# Reading a nanobody interface on a fungal PPPDE protein

The binder covers a mostly helical patch, edged by loops, on a PPPDE domain-containing protein from Aspergillaceae. Charged and hydrophobic side chains lie close together across this surface.

Target sequence: MPTKAYIAVYIGDPVDFTKYRHTALFFEFPSYSLLMHITGAQGFFEFQKQEDYDPRNSRKLASLIKVDDISDSFTPTSIESIVSTTPIRNGRADRDWNCHNWVGEALNRLIEAGSLEFSKREAAVDKMIDICMEARHEE

Starting nanobody (VHH): QVQLVESGGGLVQPGGSLRLSCAASRSISSFYRLGWYRQAPGKERESVASHFTGGLILYADSVKGRFTISRDNAKNTVYLQMNSLKPEDTAVYYCTTVESRGFRRSWGQGTQVTVSS

The two are predicted to dock like this:
């Protein structure tokens, strides 16, 4: 049974402005599910995971974007390891880097491992951008 | 809004080189993605090269090793160096930017690249 990989896009909080929208990676493994993301303010991001969490049950979900299926030759532990070790950029030079970059870099690391295709990653990231842009822009 | 103007397209023989430029009307130093897409007749627009915040650079497999994206923040310009061009690279090439805050996307009008003997 392959793993289903998604980008979860959440509406902004406290106000649904584009700059407050949040993204996470969601994996449906055969026996459990896993959400992985970074949380916190710029400069203070931390990795977080939630097992057996389904974004579709959240009223905050804006969209769940299918990335691709990952062959079951890649174990849940190996996928988690690749994603969770994605570097987090909290330096002063990284002030424009955020959760959306982390999601993209994690997906690229899955490509480098051979578990995802470039075209699928790019299509999913384009959809993520479009969904985030649907929110209001701060005036 | 960022205005983007592409230049540098044209007709070139297979094996030749072109350098595309994309001049931005405002600073590109604060961005989520700086990229080049292309669209051949009858095909969907596809990502060719992207430069992301933090320094990640990605290329489509069909151009990897032949194309190089770069930027000059002082000139507000993004470049695509295209070497070893093939007839299948024939397309309109579009520059695109996505701002780091707000994710506002901008597109240029495109520049035609034709690779033909």
């Amino acid at each position: 049974m392959p793993t289903k990989a998604y980008i979860a896009v959440y509406i902004g909080d406290p106000v649904d402005f584009t700059k407050y929208r949040h993204t996470a990676l969601f994996f449906e493994f055969p026996s459990y599910s896993l959400l992985m993301h970074i949380t916190g303010a710029q400069g203070f991001f931390e990795f977080q995971k939630q097992e057996d969490y389904d974004p579709r049950n959240s009223r905050k979900l804006a969209s769940l974007i299918k990335v691709d299926d990952i062959s079951d030759s890649f174990t849940p532990t190996s996928i988690e390891s690749i994603v969770s070790t994605t570097p987090i950029r909290n330096g002063r030079a990284d002030r424009d880097w955020n959760c959306h970059n982390w999601v993209g870099e994690a997906l690229n690391r899955l490509i480098e491992a051979g578990s995802l295709e470039f075209s699928k990653r790019e299509a999913a990231v384009d959809k993520m951008i479009d969904i985030c842009m649907e929110a209001r822009h701060e005036e | 809004q960022v205005q983007l103007v592409e230049s540098g397209g044209g007709l070139v023989q297979p094996g030749g080189s072109l350098r595309l430029s994309c001049a931005a009307s405002r600073s590109i130093s604060s961005f989520y993605r700086l990229g080049w897409y292309r669209q051949a007749p009858g095909k969907e627009r596809e990502s060719v090269a992207s430069h992301f915040t933090g320094g990640l650079i990605l290329y489509a497999d069909s151009v990897k090793g032949r194309f190089t994206i770069s930027r000059d923040n002082a000139k507000n310009t993004v470049y695509l160096q295209m070497n070893s061009l093939k007839p299948e690279d024939t397309a309109v090439y579009y520059c695109t930017t996505v701002e780091s805050r707000g994710f506002r996307r901008s597109w240029g009008q495109g520049t035609q690249v034709t690779v033909s003997s």

All structures here are computer models, and every outcome is predicted from them rather than measured. Residues are numbered sequentially along each chain, not by an antibody scheme. Mutations are always in the binder, and each mutant is built on and compared with the template, the best design so far.

## Mutant 1

Would G54I+L58V likely weaken the binder's hold on the target? Yes, the predicted hold is far weaker.

In the template's CDR2, the G54 backbone hydrogen-bonds to target R89, and L58 lies against target F118 and R121. Isoleucine restricts a flexible backbone position, while valine has less reach than leucine. Either could matter, but the mutant yields no reliable pose to inspect.

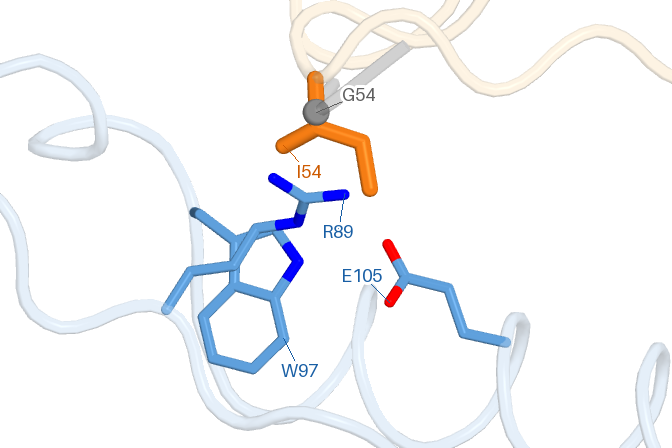
G54I overlaid on the template's pose near target R89, W97 and E105, with the old side chain gray, the new one orange and target residues blue. Each close-up shows one of several predicted models, with close polar atoms joined by dashes; the text goes by what most predictions agree on, which may be fewer bonds.

## Mutant 2

In what direction, if any, would R101D+R104L move binding? Downward, the model predicts.

In CDR3, D101 removes a like-charge pairing with target K19 but hardly reaches that lysine. R104 rests on target H137, whereas L104 only grazes target M133. Binder L58 gains a contact with target N108, yet the lost H137 packing may outweigh both this and the charge relief.

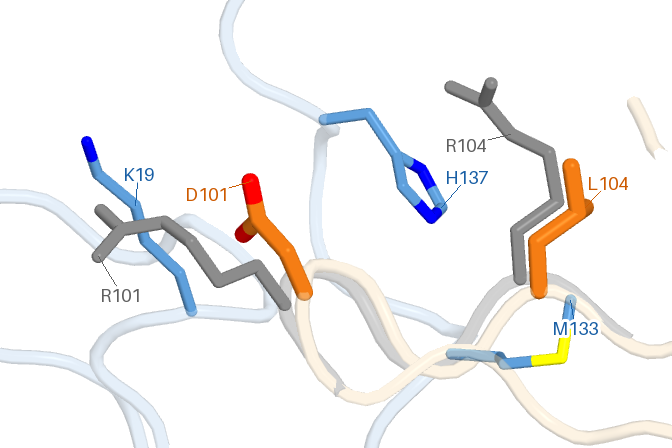
R101D and R104L beside target K19, M133 and H137.

## Mutant 3

What happens to binding with T53S+R105S? Predicted binding falls sharply.

T53 in CDR2 packs against target D96 and W97 and hydrogen-bonds to N101, while S53 keeps no stable contact. In CDR3, S105 still meets target M133 but cannot make arginine's salt bridges to target D126 and D130. The binder adopts a different pose, plausibly because two separate anchors go at once.

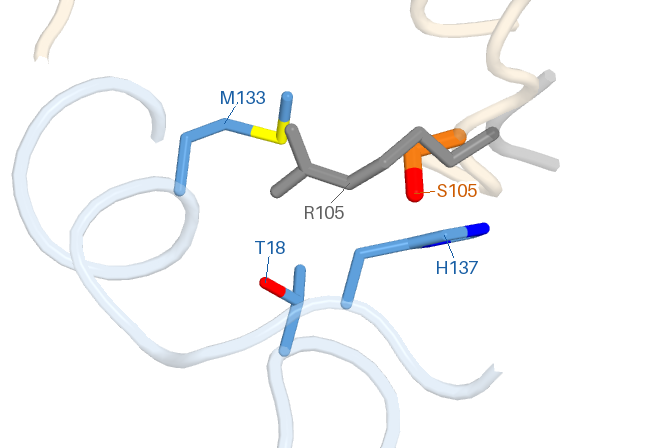
R105S near target T18, M133 and H137, with the old binder overlaid on the new pose.

## Mutant 4

After R33L+Y59P, does the binder bind more or less avidly? Much less avidly, according to the model.

R33 in CDR1 bridges target E122 and D126, an acidic pair that leucine cannot satisfy. Y59 in CDR2 only brushes target F118, but proline could distort the backbone there. With no dependable pose for the mutant, both explanations remain open.

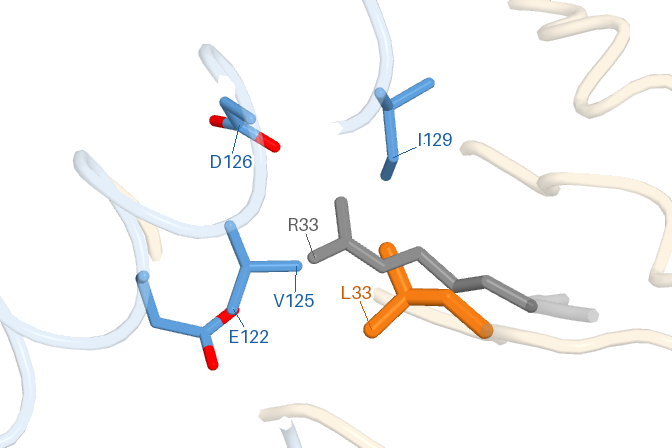
R33L among target E122, V125, D126 and I129.

## Mutant 5

Does Y59V+S100K damage the interface? Yes, binding is expected to suffer greatly.

Y59 has little direct contact to lose, and S100 in CDR3 sits against target D96. Lysine might seem a natural partner for that aspartate, but the complex is no longer modelled with confidence. The lysine may be too long, or Y59 may help support the binder itself.

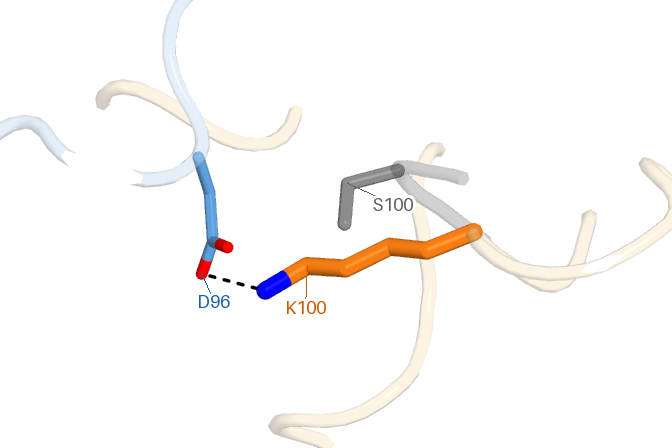
S100K next to target D96.

## Mutant 6

Would L56A+F103W be preferred over the template? No, the template is predicted to bind better.

L56 in CDR2 covers target E105 and N108, while alanine scarcely reaches E105. F103 in CDR3 nestles among target H100, M128, I129 and C132. Tryptophan loses M128 but adds T18 and M133, and binder S47 picks up target F118. The larger ring is accommodated, so the shortened residue 56 may be the cost, though neither mutation is tested alone.

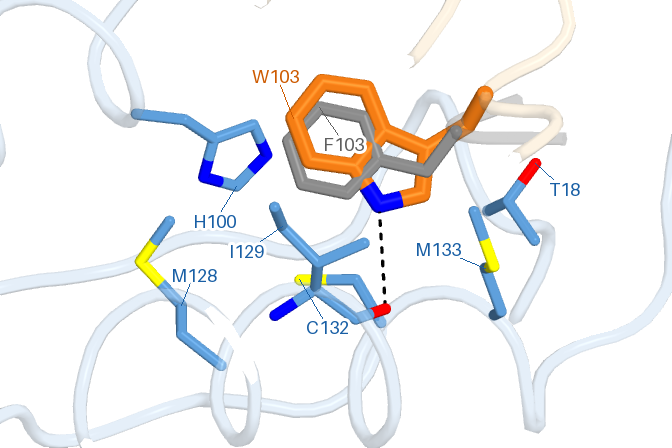
F103W among target T18, H100, M128, I129, C132 and M133.

## Mutant 7

Is L58Y+S100M likely to compromise the binder's hold? Yes, severely, by the prediction.

Both mutations enlarge residues that already touch the target, L58 at F118 and R121 and S100 at D96. Crowding is a reasonable guess, but no trustworthy pose emerges to confirm it.

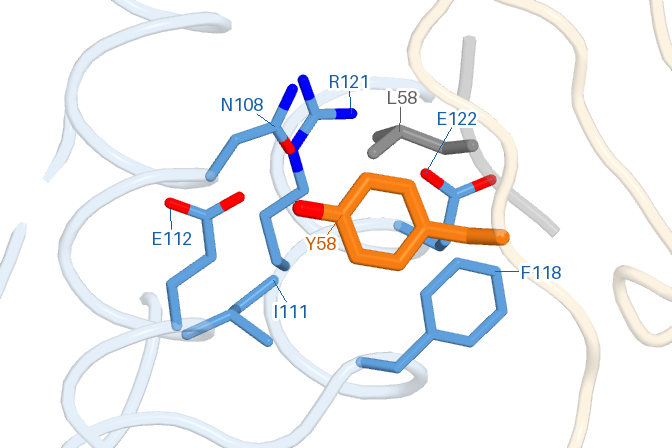
L58Y near target N108, I111, F118 and R121.

## Mutant 8

Which way, if at all, would S29N+L58Y shift binding? Steeply downward in the model.

S29 in CDR1 only skims target D96, and N29 makes no lasting contact. Y58 keeps target F118 but loses R121. Despite a few new contacts elsewhere, framework Y37 loses its hydrogen bond to target D126, and binder T53 its packing on target D96 and W97. Both L58Y mutants fare badly, suggesting that the ring fits poorly here.

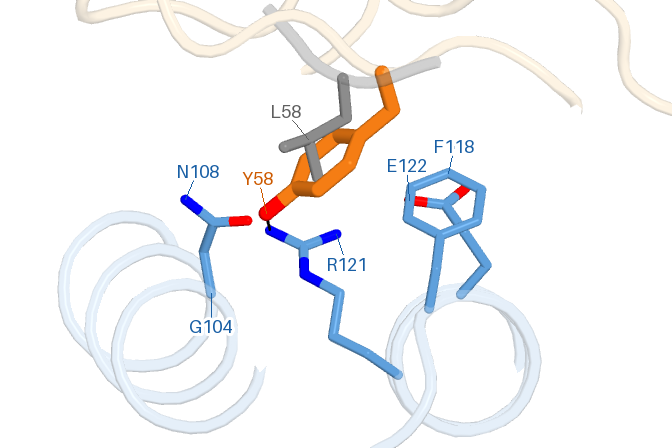
L58Y with target N108, F118, R121 and E122.

## Mutant 9

If R33V+F103I is introduced, what happens to binding? Computed binding drops a long way.

Valine cannot form R33's salt bridges with target E122 and D126. Isoleucine keeps position 103 hydrophobic but lacks the flat ring that spans target H100, M128, I129 and C132. The model finds no convincing pose, as with the earlier mutant lacking R33.

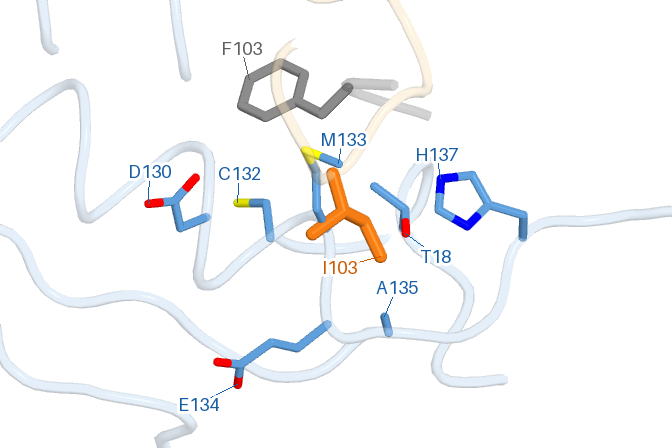
F103I overlaid on the template's pose near target T18, C132, M133 and H137.

## Mutant 10

Does Y59R+G102D make the binder more or less avid? More avid, the model suggests.

R59, like the tyrosine, only brushes target F118. In CDR3, D102 retains glycine's backbone hydrogen bond to target H137 and adds side-chain packing against it. Binder S47 gains target F118 and binder L58 gains target N108, while binder R105 leaves target M133. The extra H137 contact is a plausible cause, although R59 could act indirectly. Both mutations enter the template.

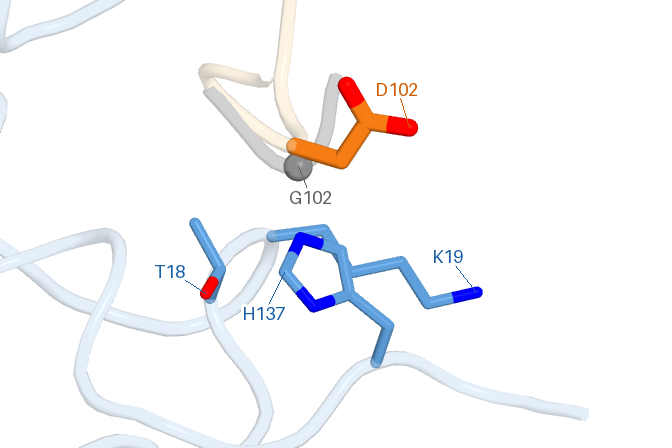
G102D near target T18, K19 and H137.

## Mutant 11

Does Y32F+G54L harm the interface? Yes, predicted binding suffers badly.

In CDR1, F32 keeps tyrosine's packing on target H100, N101 and I129 and adds V125, but has no hydroxyl to bond to the H100 backbone. L54 presses on target R89, which glycine now only grazes. Binder S30 and T53 both lose their grip on target D96, and T53 on W97 too, so added bulk may push this edge of the binder away.

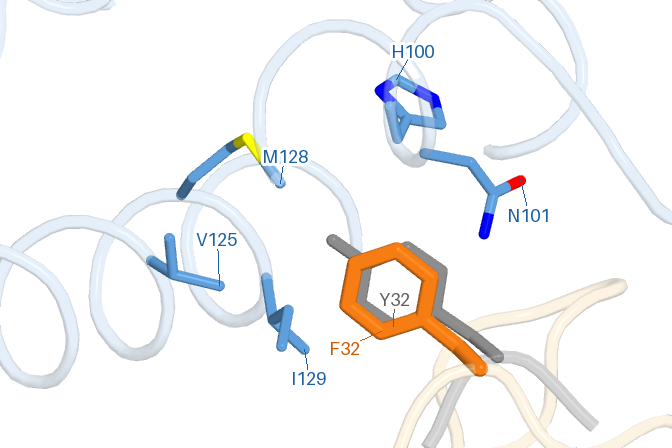
Y32F among target H100, N101, V125, M128 and I129.

## Mutant 12

Would G54R+L58I engage the target better than the template does? No, the model strongly favors the template.

R54 packs on target R89 and D94 and forms a salt bridge with D94. I58 keeps target N108 and R121 and adds F118. These apparent gains do not explain the result. Every mutant replacing G54 fares badly, hinting that the loop needs glycine's flexibility or small size.

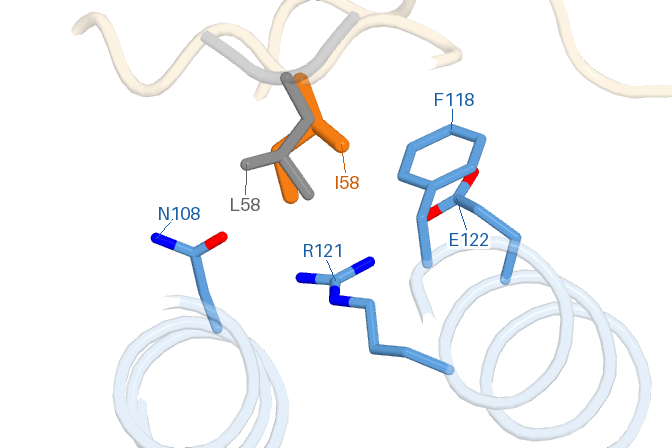
L58I beside target N108, F118, R121 and E122.

## Mutant 13

Would T53P+D102G loosen the binder's hold? Yes, the computed hold is much looser.

Proline gives up T53's packing on target D96 and W97 and its hydrogen bond to N101. Restoring G102 leaves only faint contact with target T18 and H137. Binder S50 gains a hydrogen bond to target E122, but binder L56 slips off target E105. Losses in two loops probably add up.

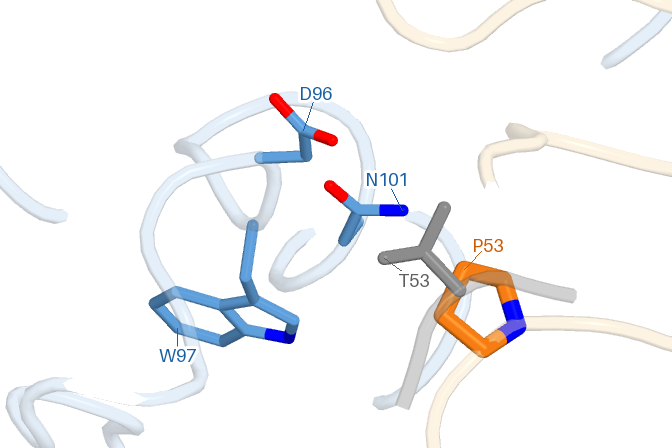
T53P near target D96, W97 and N101.

## Mutant 14

Where, if anywhere, would Y32M+F103S take binding? Far downward, by the model's estimate.

Both rings meet target H100 and I129 in the template, so they share one patch. Methionine lacks Y32's hydrogen-bonding hydroxyl, and serine is too small and polar to replace F103. Stripping this patch may be why no credible pose remains.

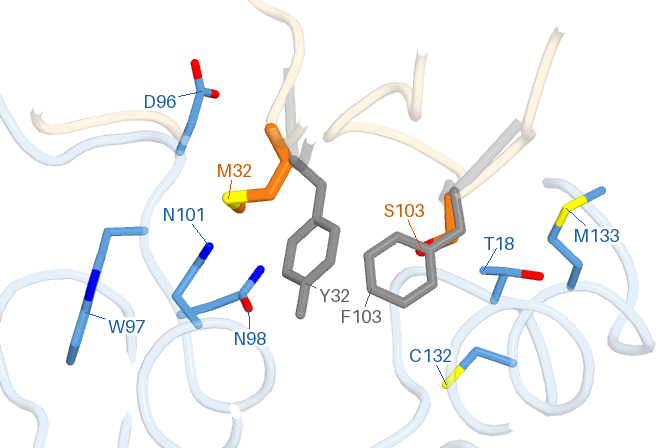
Y32M and F103S overlaid on the template's pose near target T18, W97, N101, C132 and M133.

## Mutant 15

What becomes of binding with S29G+S50N? Predicted binding stays about the same.

G29 drops a marginal contact with target D96, and N50 in CDR2 touches target E122 as lightly as serine does. Binder Y32 and Y37 gain packing on target V125 and D126 respectively, while binder L56 loses target E105. Little seems to be at stake, and the template is kept.

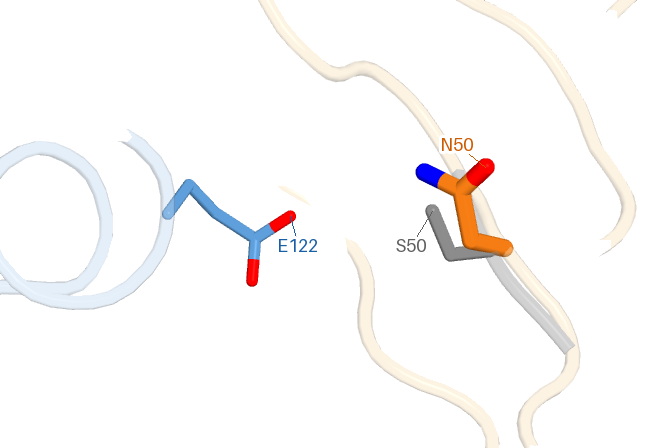
S50N beside target E122.

## Mutant 16

With S30N+F31V, is binding more or less avid? Far less avid, the prediction says.

In CDR1, asparagine fails to keep S30's hydrogen bond to target D96. Neither F31 nor V31 contacts the target steadily, though the ring could help shape the loop. Binder S100 also leaves target D96, and binder R105 loses a hydrogen bond to the target's D126 backbone, suggesting that the disturbance spreads to CDR3.

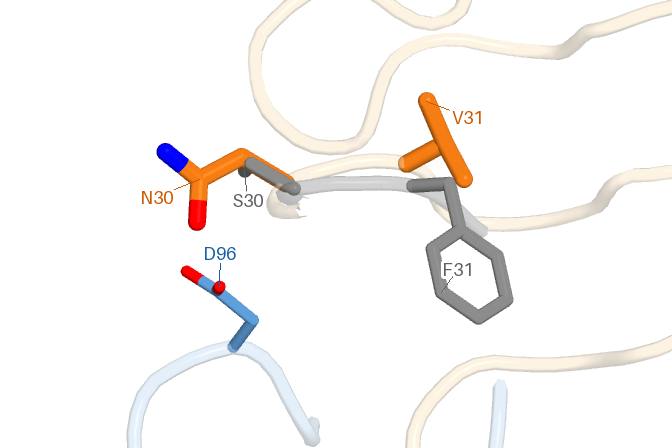
S30N and F31V near target D96.

## Mutant 17

Is the interface worse off with V98I+D102G? Yes, modelled binding is far poorer.

In CDR3, I98 packs on target I129 just as valine does. G102 keeps the backbone hydrogen bond to target H137 but loses the packing, and binder R105 loses its bond to the target's D126 backbone. Both D102G mutants fare badly, which supports a role for the aspartate without isolating it.

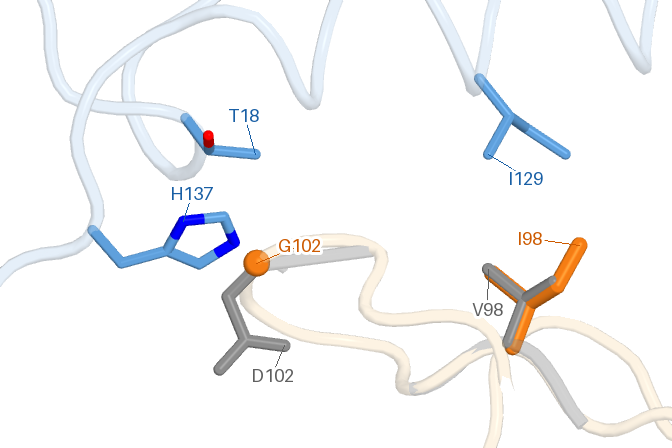
V98I and D102G near target T18, I129 and H137.

## Mutant 18

Would V98G+S100N be favored over the template? Yes, it is predicted to bind better.

V98 touches target I129 and S100 touches target D96, yet neither replacement keeps a stable contact. Instead the pose shifts. Binder Y32 leaves target H100 for D96 and W97, binder Y37 gains packing on target D126, and binder S30 loses its hydrogen bond to target D96. Glycine may give CDR3 room to settle differently, though the two mutations cannot be separated. Both are carried forward.

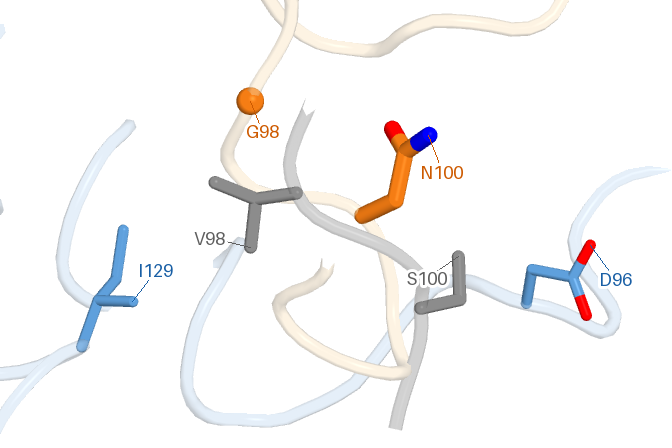
V98G and S100N near target D96 and I129.

## What this target wants from a binder

The best design is mutant 18, which carries Y59R+V98G+S100N+G102D. It is predicted to bind far better than the starting nanobody, and its interface is modelled with confidence.

Final sequence: QVQLVESGGGLVQPGGSLRLSCAASRSISSFYRLGWYRQAPGKERESVASHFTGGLILRADSVKGRFTISRDNAKNTVYLQMNSLKPEDTAVYYCTTGENRDFRRSWGQGTQVTVSS

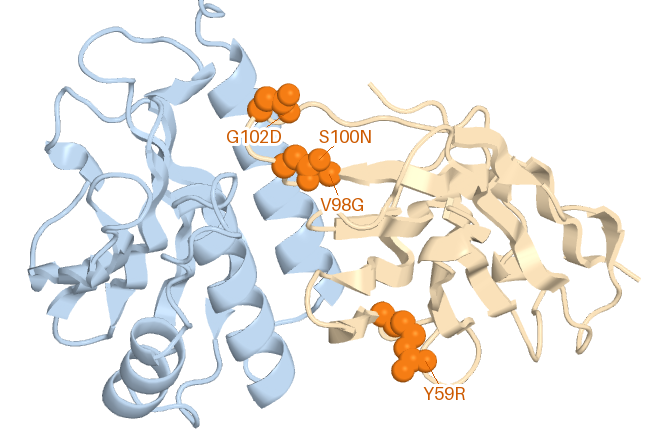
The final complex, with the target pale blue, the binder pale orange and side chains that differ from the start shown as orange spheres.

The predictions favor positive and polar partners for the target's acidic residues. Binder R33 forms a salt bridge with target E122, R105 with D126 and R101 with D96. The hydroxyls of binder S47 and S50 suit target E122, and that of Y37 suits D126. Binder E99 pairs with target R121.

They also favor aromatic and hydrophobic cover. Binder F103 lies against target T18, H100, I129, C132 and M133, while binder Y32 packs on target D96, W97 and N101 and hydrogen-bonds to the W97 backbone. Binder F52, L56 and L58 cover the area around target N108, with L58 also reaching I111 and F118.

The models favor keeping T53, G54 and D102, although none is a prominent contact in the final pose. They disfavor bulk at 54, tyrosine at 58, long side chains at 100, and removing the arginines at 33 and 105 or the rings at 32 and 103. Because every mutation comes paired with another, these preferences are inferences. Extra contacts alone do not ensure better predicted binding, and giving up a contact can accompany a better overall fit.